A nanobody against a DJ-1/PfpI family protein

The surface this nanobody covers has two neighbouring parts: a helical face where small alanines sit among charged side chains, and a loop in which glycines lie between a leucine and basic residues. It belongs to a DJ-1/PfpI family protein from Actinomycetes. Every structure and outcome here is a computed prediction, and none has been tested at the bench.

Target sequence: MNLRRRQAMEGDWEHAEVFDVDVPVADANADDYDMLVLPGGTLNADSLRLDADASKLVEAFFAADKPVAAICHAPWILAQTGLAKGRKLTSYESIKVDMQNAGAAWEDSELVVDGNLITSRNPGDLEVFNAALIEALSK

Starting nanobody: EVQLVESGGGLVQPGGSLRLSCVGSGRLSDYKFMGWYRQAPGQEPEFLARIIHTGFTYYADSVKGRFTISRDLAKSTVYLQMDYLKPEDTAVYYCNARLLGSSEDAWGQGTQVTVSS

Computed backbone of the complex, before any changes:
């Protein structure tokens, strides 16, 4: 789980800074960060969606209306928590039905942005996904 | 489409308490969130608290420990309990909400809270 802090930009997107924080999830506070990035990986996402502290942190970012970005299998935690209900999103194809059953409007697109929620399908979408992260941080 | 009606504002002495209510049309289970903002004359609106559809709550630093948001699903009502009120809390308090599947916020007409000796 990657936490991101907004940085001042000096004239172009290449100067945006992203901080990976080695902080236990139980100790992370949404107020200290500008964006939550949920990385992919089937085993990682499956473990993360069962982690109560991770779920609480994701809920805190949604309640704070701060950007949450999730790629590949990472959106699984949104189904687990109920946060996917009524949201437009995408994900890795293998969890499409799970996301739909959780109440999401799933789209087959390289990028879906629904308010604070930024999602992509797979590593082939990384270029567009990363550009969207940079744009969200510059706000 | 969503109608929000605030109540419970008024005049209170410093150190006092008030509980604001916001009744929403429809079921709270259909809301993405409900929350509270306030606006003093000449100021930008200030976020205070939000409760999302999962029941998770979030507070602005300025009111943590003094204000408590809660809800009653059966009555489609969200509350803001305000304790240890200060003159600086004087403002119009607005309820806001967003339905699941919507990109637009709904707002109430506001209720005045005045903290004065």
């Amino acid at each position: 789980m990657n936490l991101r802090r907004r940085q001042a930009m000096e004239g172009d997107w290449e100067h945006a800074e992203v901080f990976d924080v080695d902080v236990p999830v139980a100790d992370a506070n949404a107020d200290d960060y500008d964006m939550l990035v949920l990385p992919g990986g089937t085993l990682n996402a499956d473990s993360l969606r069962l982690d109560a502290d991770a779920s609480k942190l994701v809920e805190a970012f949604f309640a704070a209306d701060k950007p949450v970005a999730a790629i590949c299998h990472a959106p699984w935690i949104l189904a687990q928590t109920g946060l996917a209900k009524g949201r437009k999103l995408t994900s890795y194809e293998s969890i499409k039905v799970d996301m739909q059953n959780a109440g999401a409007a799933w789209e087959d697109s390289e990028l879906v942005v629904d308010g604070n929620l930024i999602t992509s399908r797979n590593p082939g979408d990384l270029e567009v996904f990363n550009a969207a992260l940079i744009e969200a941080l510059s706000k | 489409e969503v109608q929000l009606v605030e109540s419970g504002g008024g005049l209170v002495q410093p150190g006092g308490s008030l509980r604001l209510s916001c009744v929403g049309s429809g079921r709270l289970s259909d809301y993405k969130f409900m929350g509270w903002y306030r606006q003093a004359p000449g100021q930008e609106p200030e976020f205070l608290a939000r409760i999302i559809h999962t029941g998770f709550t979030y507070y602005a630093d300025s009111v943590k420990g003094r204000f408590t948001i809660s809800r009653d699903l059966a009555k489609s009502t969200v509350y803001l309990q305000m304790d240890y009120l200060k003159p600086e809390d004087t403002a119009v308090y607005y309820c806001n909400a967003r339905l699941l599947g919507s990109s637009e916020d709904a707002w109430g007409q506001g209720t005045q809270v005045t903290v004065s000796s």

Numbering runs sequentially along each chain and follows no antibody scheme. At the start, the binder's CDR2 lies across the target helix from Lys56 to Ala64 and reaches Asp31, Gly82 and Leu83. CDR1 and CDR3 meet the target's loop at Lys85, Gly86 and Arg87. Each candidate is built on the current lead and compared with it.

The first candidate is F33R/H53V, and its predicted effect on affinity is detrimental. The binder's Phe33, in CDR1, has no steady contact with the target, while His53, in CDR2, hydrogen-bonds to the backbone of the target's Gly82 and rests against Leu83. The variant cannot be placed reliably on the target. Valine's side chain cannot make that bond, but the new arginine could equally be responsible.

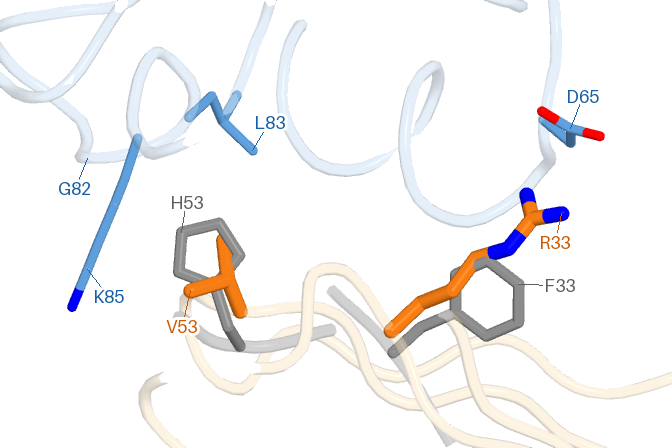
H53V and F33R near target Asp65, Gly82, Leu83 and Lys85, with old side chains gray, new ones orange and target residues blue. Only one of the repeated predictions is pictured each time, with dashes for its possible hydrogen bonds; the description keeps to bonds found in a majority of the models.

With R50A/L100K, predicted binding deteriorates. The binder's Arg50, in CDR2, lies against the target's Ala63 and hydrogen-bonds to its backbone, and Leu100, in CDR3, leans on the target's Lys85. Alanine is too short for the first job, and lysine brings positive charge to an already basic loop. Either might explain why no dependable binding mode emerges.

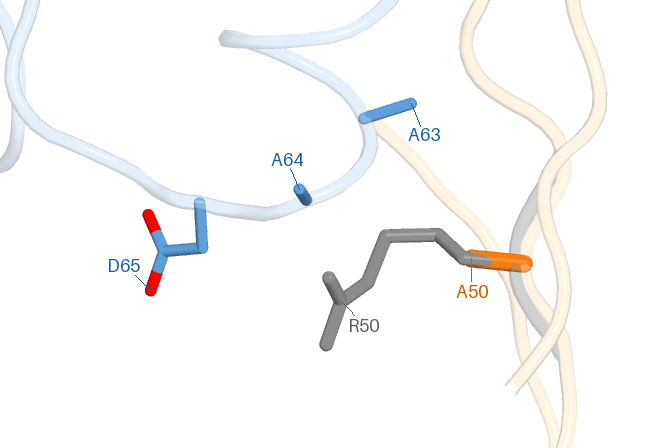
R50A, overlaid on the earlier design's pose, with target Ala63, Ala64 and Asp65.

The Y58R variant is predicted to bind more strongly. The binder's Tyr58, in CDR2, hydrogen-bonds to the target's Asp31 and covers Ala63 and Ala64. Arginine still covers both alanines and turns the hydrogen bond into a salt bridge, which plausibly suits an acid beside a small nonpolar patch. Elsewhere, the binder's framework Lys64 gives up its own bridge to Asp31, while its Arg98 gains one with the target's Asp65. Y58R is carried forward.

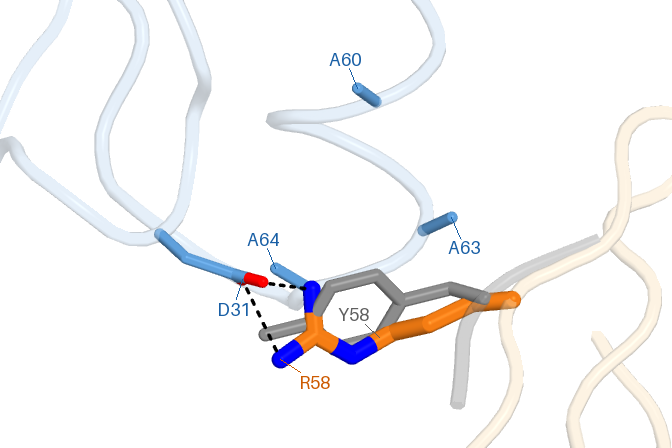
Y58R with target Asp31, Ala60, Ala63 and Ala64.

R50L/F56N is expected to weaken the complex greatly. Leucine cannot replace the bond from the binder's Arg50 to the target's Ala63 backbone. The binder's Phe56, also in CDR2, spreads over the target's Lys56, Glu59, Ala60 and Ala63, a surface that a small polar asparagine would cover poorly. The variant has no trustworthy placement, and the two changes cannot be separated.

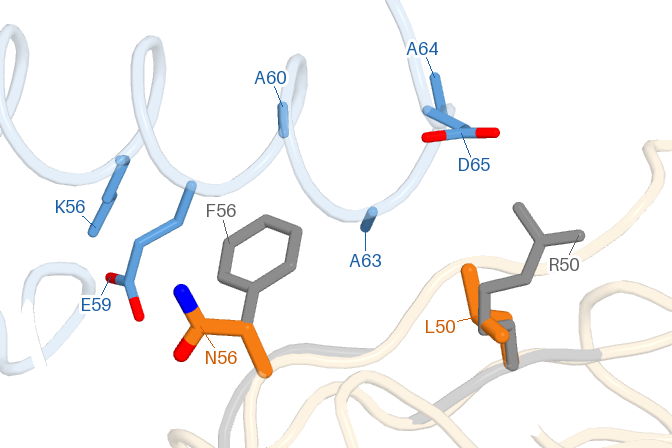
F56N and R50L, overlaid on the earlier pose, with target Lys56, Glu59, Ala60, Ala63, Ala64 and Asp65.

For R50Y, the computed effect on affinity is strongly detrimental. This isolates the binder's Arg50, and without it the nanobody finds no settled position. Tyrosine can donate a hydrogen bond, but its rigid, neutral ring presumably cannot approach the target's Ala63 backbone as a flexible arginine does.

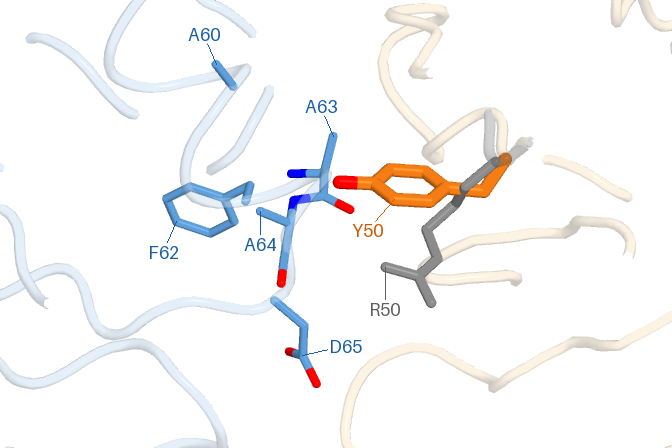
R50Y, overlaid on the earlier pose, with target Ala60, Phe62, Ala63, Ala64 and Asp65.

With H53R/L100F, modelled binding deteriorates sharply. The binder's His53 reaches the target's Gly82 backbone with a compact side chain, and arginine may be too long, or too positive so near the target's Lys85. Phenylalanine also replaces the binder's Leu100 against that lysine. With the docking uncertain, I cannot say which matters more.

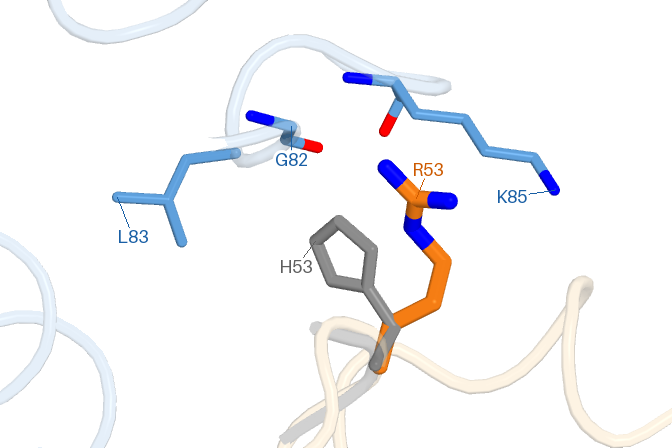
H53R, overlaid on the earlier pose, with target Gly82, Leu83 and Lys85.

The R58P/L100T variant is predicted to bind far less strongly. Proline at binder position 58 cannot bridge to the target's Asp31 and may distort the CDR2 backbone, while threonine offers the target's Lys85 less nonpolar surface than Leu100 does. I suspect the proline, though the pair yields no reliable complex to check this against.

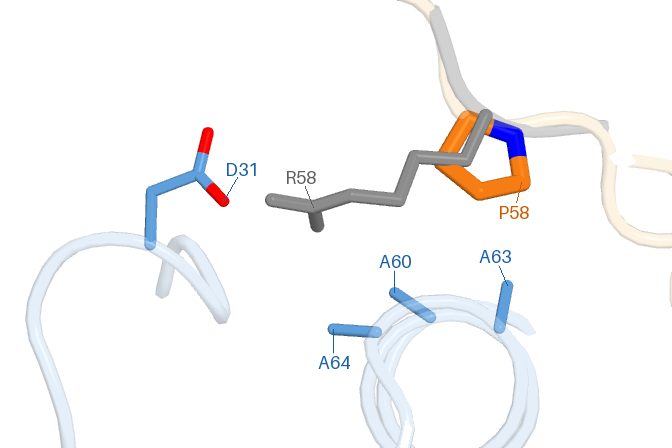
R58P, overlaid on the earlier pose, with target Asp31, Ala60, Ala63 and Ala64.

R50S is expected to weaken the complex substantially. Serine is polar but probably falls well short of the target's Ala63 backbone, and again the binding mode is unresolved. Since both a large and a small hydroxyl-bearing residue fare badly at binder position 50, I infer that arginine's reach, charge or both are needed.

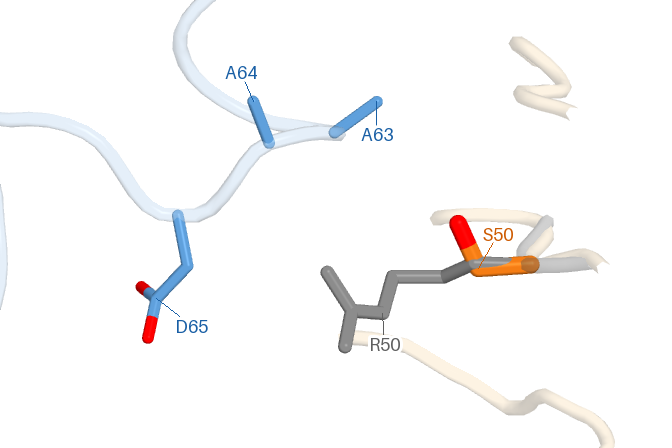
R50S, overlaid on the earlier pose, with target Ala63, Ala64 and Asp65.

For H53N/L100Y, the predicted effect on affinity is beneficial. The binder's Asn53 keeps the hydrogen bond that histidine makes to the target's Gly82 backbone, although the contact with Leu83 goes. Where the binder's Leu100 touches only the target's Lys85, Tyr100 lies along Lys85, Gly86 and Arg87 and hydrogen-bonds to the Lys85 backbone. A flat ring with a polar tip seems suited to that exposed loop, but the gain belongs to the pair. Both changes join Y58R in the current lead.

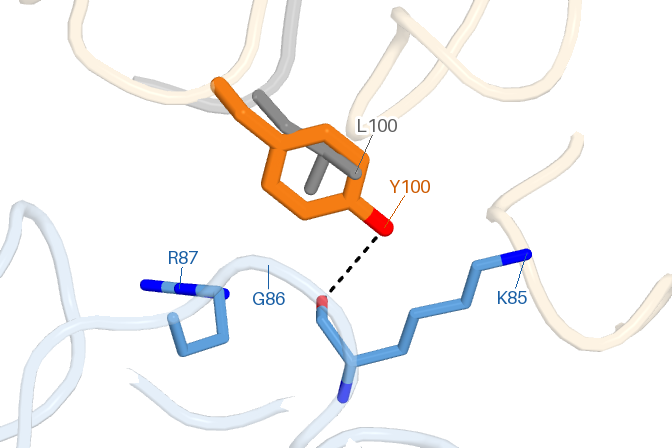
L100Y with target Lys85, Gly86 and Arg87.

With T54I/Y100K, predicted binding deteriorates severely. The binder's Thr54, in CDR2, hydrogen-bonds to the target's Glu59 and nestles against Gly82 and Leu83, and isoleucine is larger and lacks its hydroxyl. Lysine at binder position 100 trades the ring for a charge that the target's Lys85 and Arg87 may repel. Either could leave the nanobody without a clear seat, as it is here.

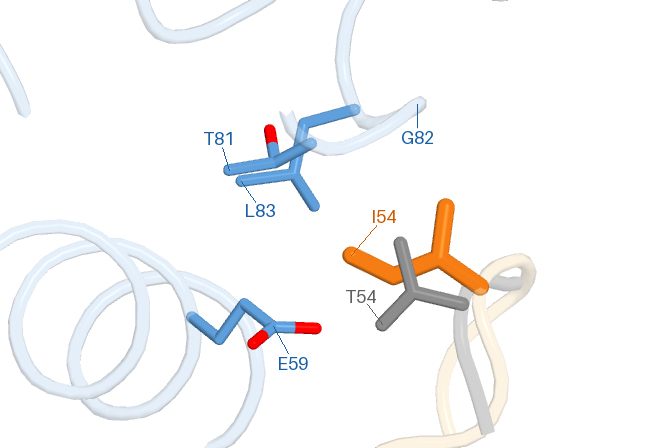
T54I, overlaid on the earlier pose, with target Glu59, Thr81, Gly82 and Leu83.

The R50L/F56W variant is computed to bind much less strongly. Tryptophan keeps an aromatic ring where the binder's Phe56 covers the target's Glu59, Ala60 and Ala63, but leucine again removes Arg50's backbone bond, and no convincing complex forms in the model. Losing that arginine could be enough, so we learn little about tryptophan.

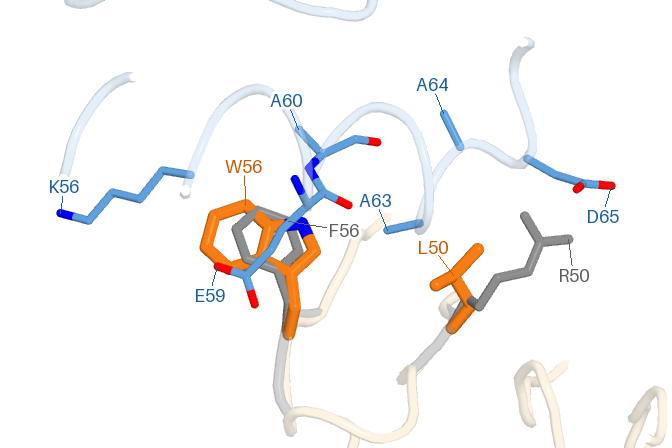
F56W and R50L, overlaid on the earlier pose, with target Lys56, Glu59, Ala60, Ala63, Ala64 and Asp65.

K32Q/T57I is expected to strengthen the complex greatly. In the current lead, the binder's Lys32, in CDR1, forms a salt bridge with the target's Asp114 but also presses against the like-charged Arg87. Glutamine keeps the Arg87 contact and gives up both the repulsion and the bridge, which may be a favorable trade. Binder position 57, in CDR2, has no steady target contact as threonine or isoleucine. It could still act through the loop's shape, so neither change takes sole credit. Both are carried forward.

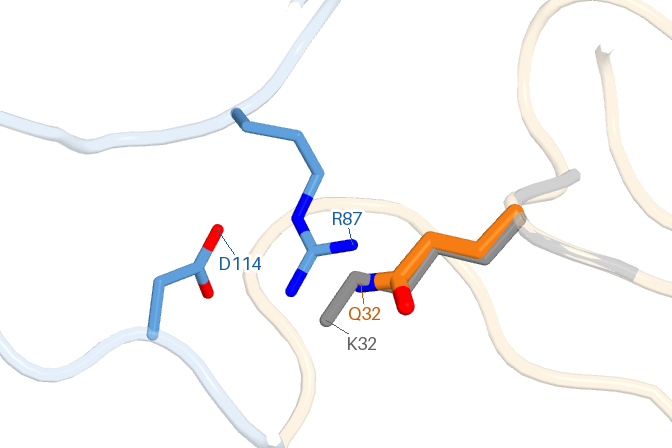
K32Q with target Arg87 and Asp114.

For T54K, the modelled effect on affinity is strongly detrimental. Lysine might in principle pair with the target's Glu59, yet the variant has no well-defined position on the target. The binder's Thr54 bonds to that glutamate while fitting against Gly82 and Leu83, so the site probably wants a short polar group and accommodates a long charged one poorly.

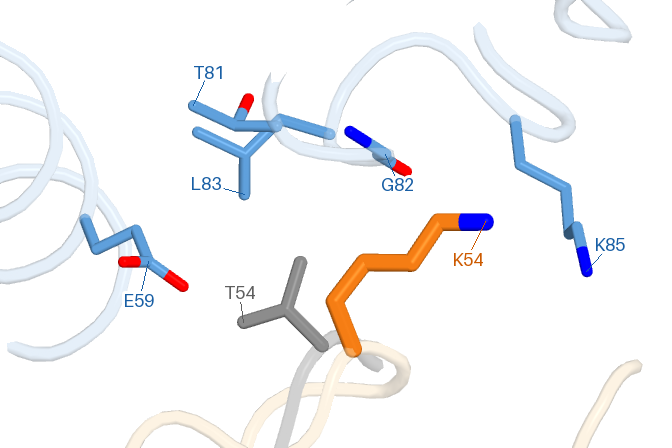
T54K, overlaid on the earlier pose, with target Glu59, Thr81, Gly82, Leu83 and Lys85.

With Y100S, predicted binding remains about the same. The binder's Ser100 touches only the target's Gly86, losing tyrosine's hydrogen bond to the Lys85 backbone and its contacts with Lys85 and Arg87. The contacts do not explain why this costs so little, and it warns against crediting the ring for the earlier gain. The current lead keeps Tyr100.

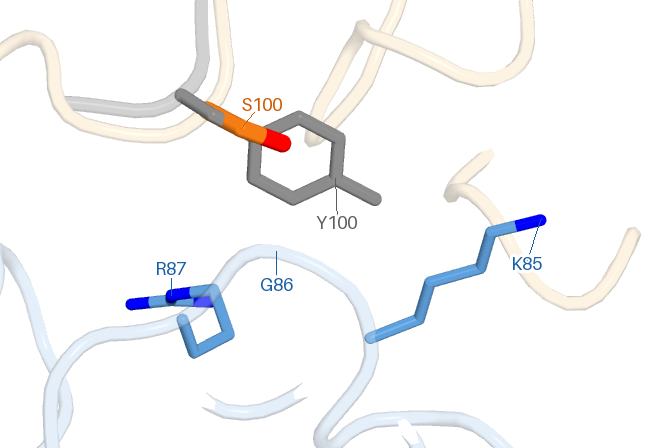
Y100S with target Lys85, Gly86 and Arg87.

The T54S/R58W variant is predicted to bind far more weakly. Serine retains the hydroxyl of the binder's Thr54 but lacks the methyl that may fit against the target's Gly82 and Leu83. Tryptophan cannot reproduce the salt bridge from the binder's Arg58 to the target's Asp31, and may crowd the nearby alanines. The predicted arrangement is too uncertain to assign the loss to either.

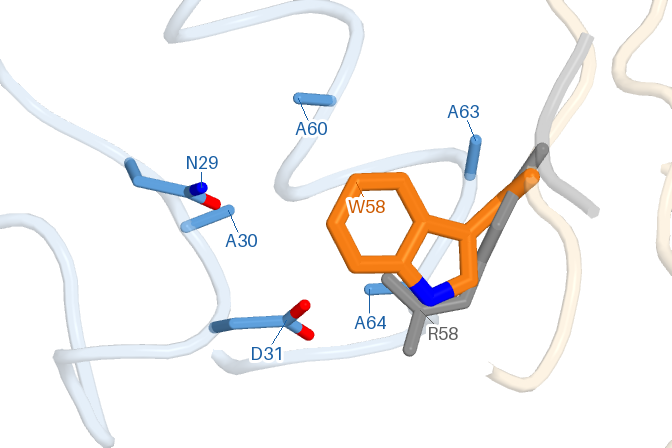
R58W with target Asn29, Ala30, Asp31, Ala60, Ala63 and Ala64.

The best design overall is K32Q/H53N/T57I/Y58R/L100Y, which has a confidently modelled interface and is predicted to bind far better than the starting nanobody.

Final sequence: EVQLVESGGGLVQPGGSLRLSCVGSGRLSDYQFMGWYRQAPGQEPEFLARIINTGFIRYADSVKGRFTISRDLAKSTVYLQMDYLKPEDTAVYYCNARLYGSSEDAWGQGTQVTVSS

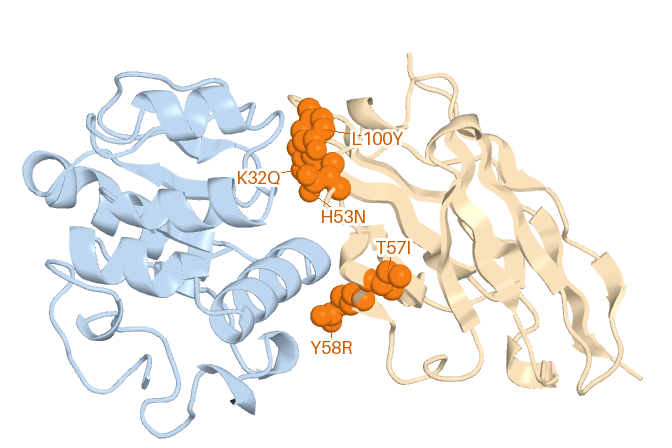
The final complex, with the target pale blue, the binder pale orange and side chains that differ from the start as orange spheres.

The predictions favor a binder whose CDR2 carries the interface. The clearest evidence is for Arg50 bonding to the target's Ala63 backbone, a compact Thr54 bonding to its Glu59, and Arg58 pairing with its Asp31. Around these, the favored design covers the target helix with nonpolar Ile52 and Phe56, offers the target's Gly82 backbone a modest polar side chain at position 53, and pairs Arg98 with the target's Asp65, though none of those positions is tested alone.

Toward the target's basic loop, the predictions lean to neutral side chains: glutamine at binder position 32, accompanied here by Ile57, and tyrosine or serine at 100. They argue against replacing Arg50 or putting lysine at 54. More tentatively, since the evidence comes from paired changes, they discourage proline or tryptophan at 58 and positive charge facing the target's Lys85 and Arg87.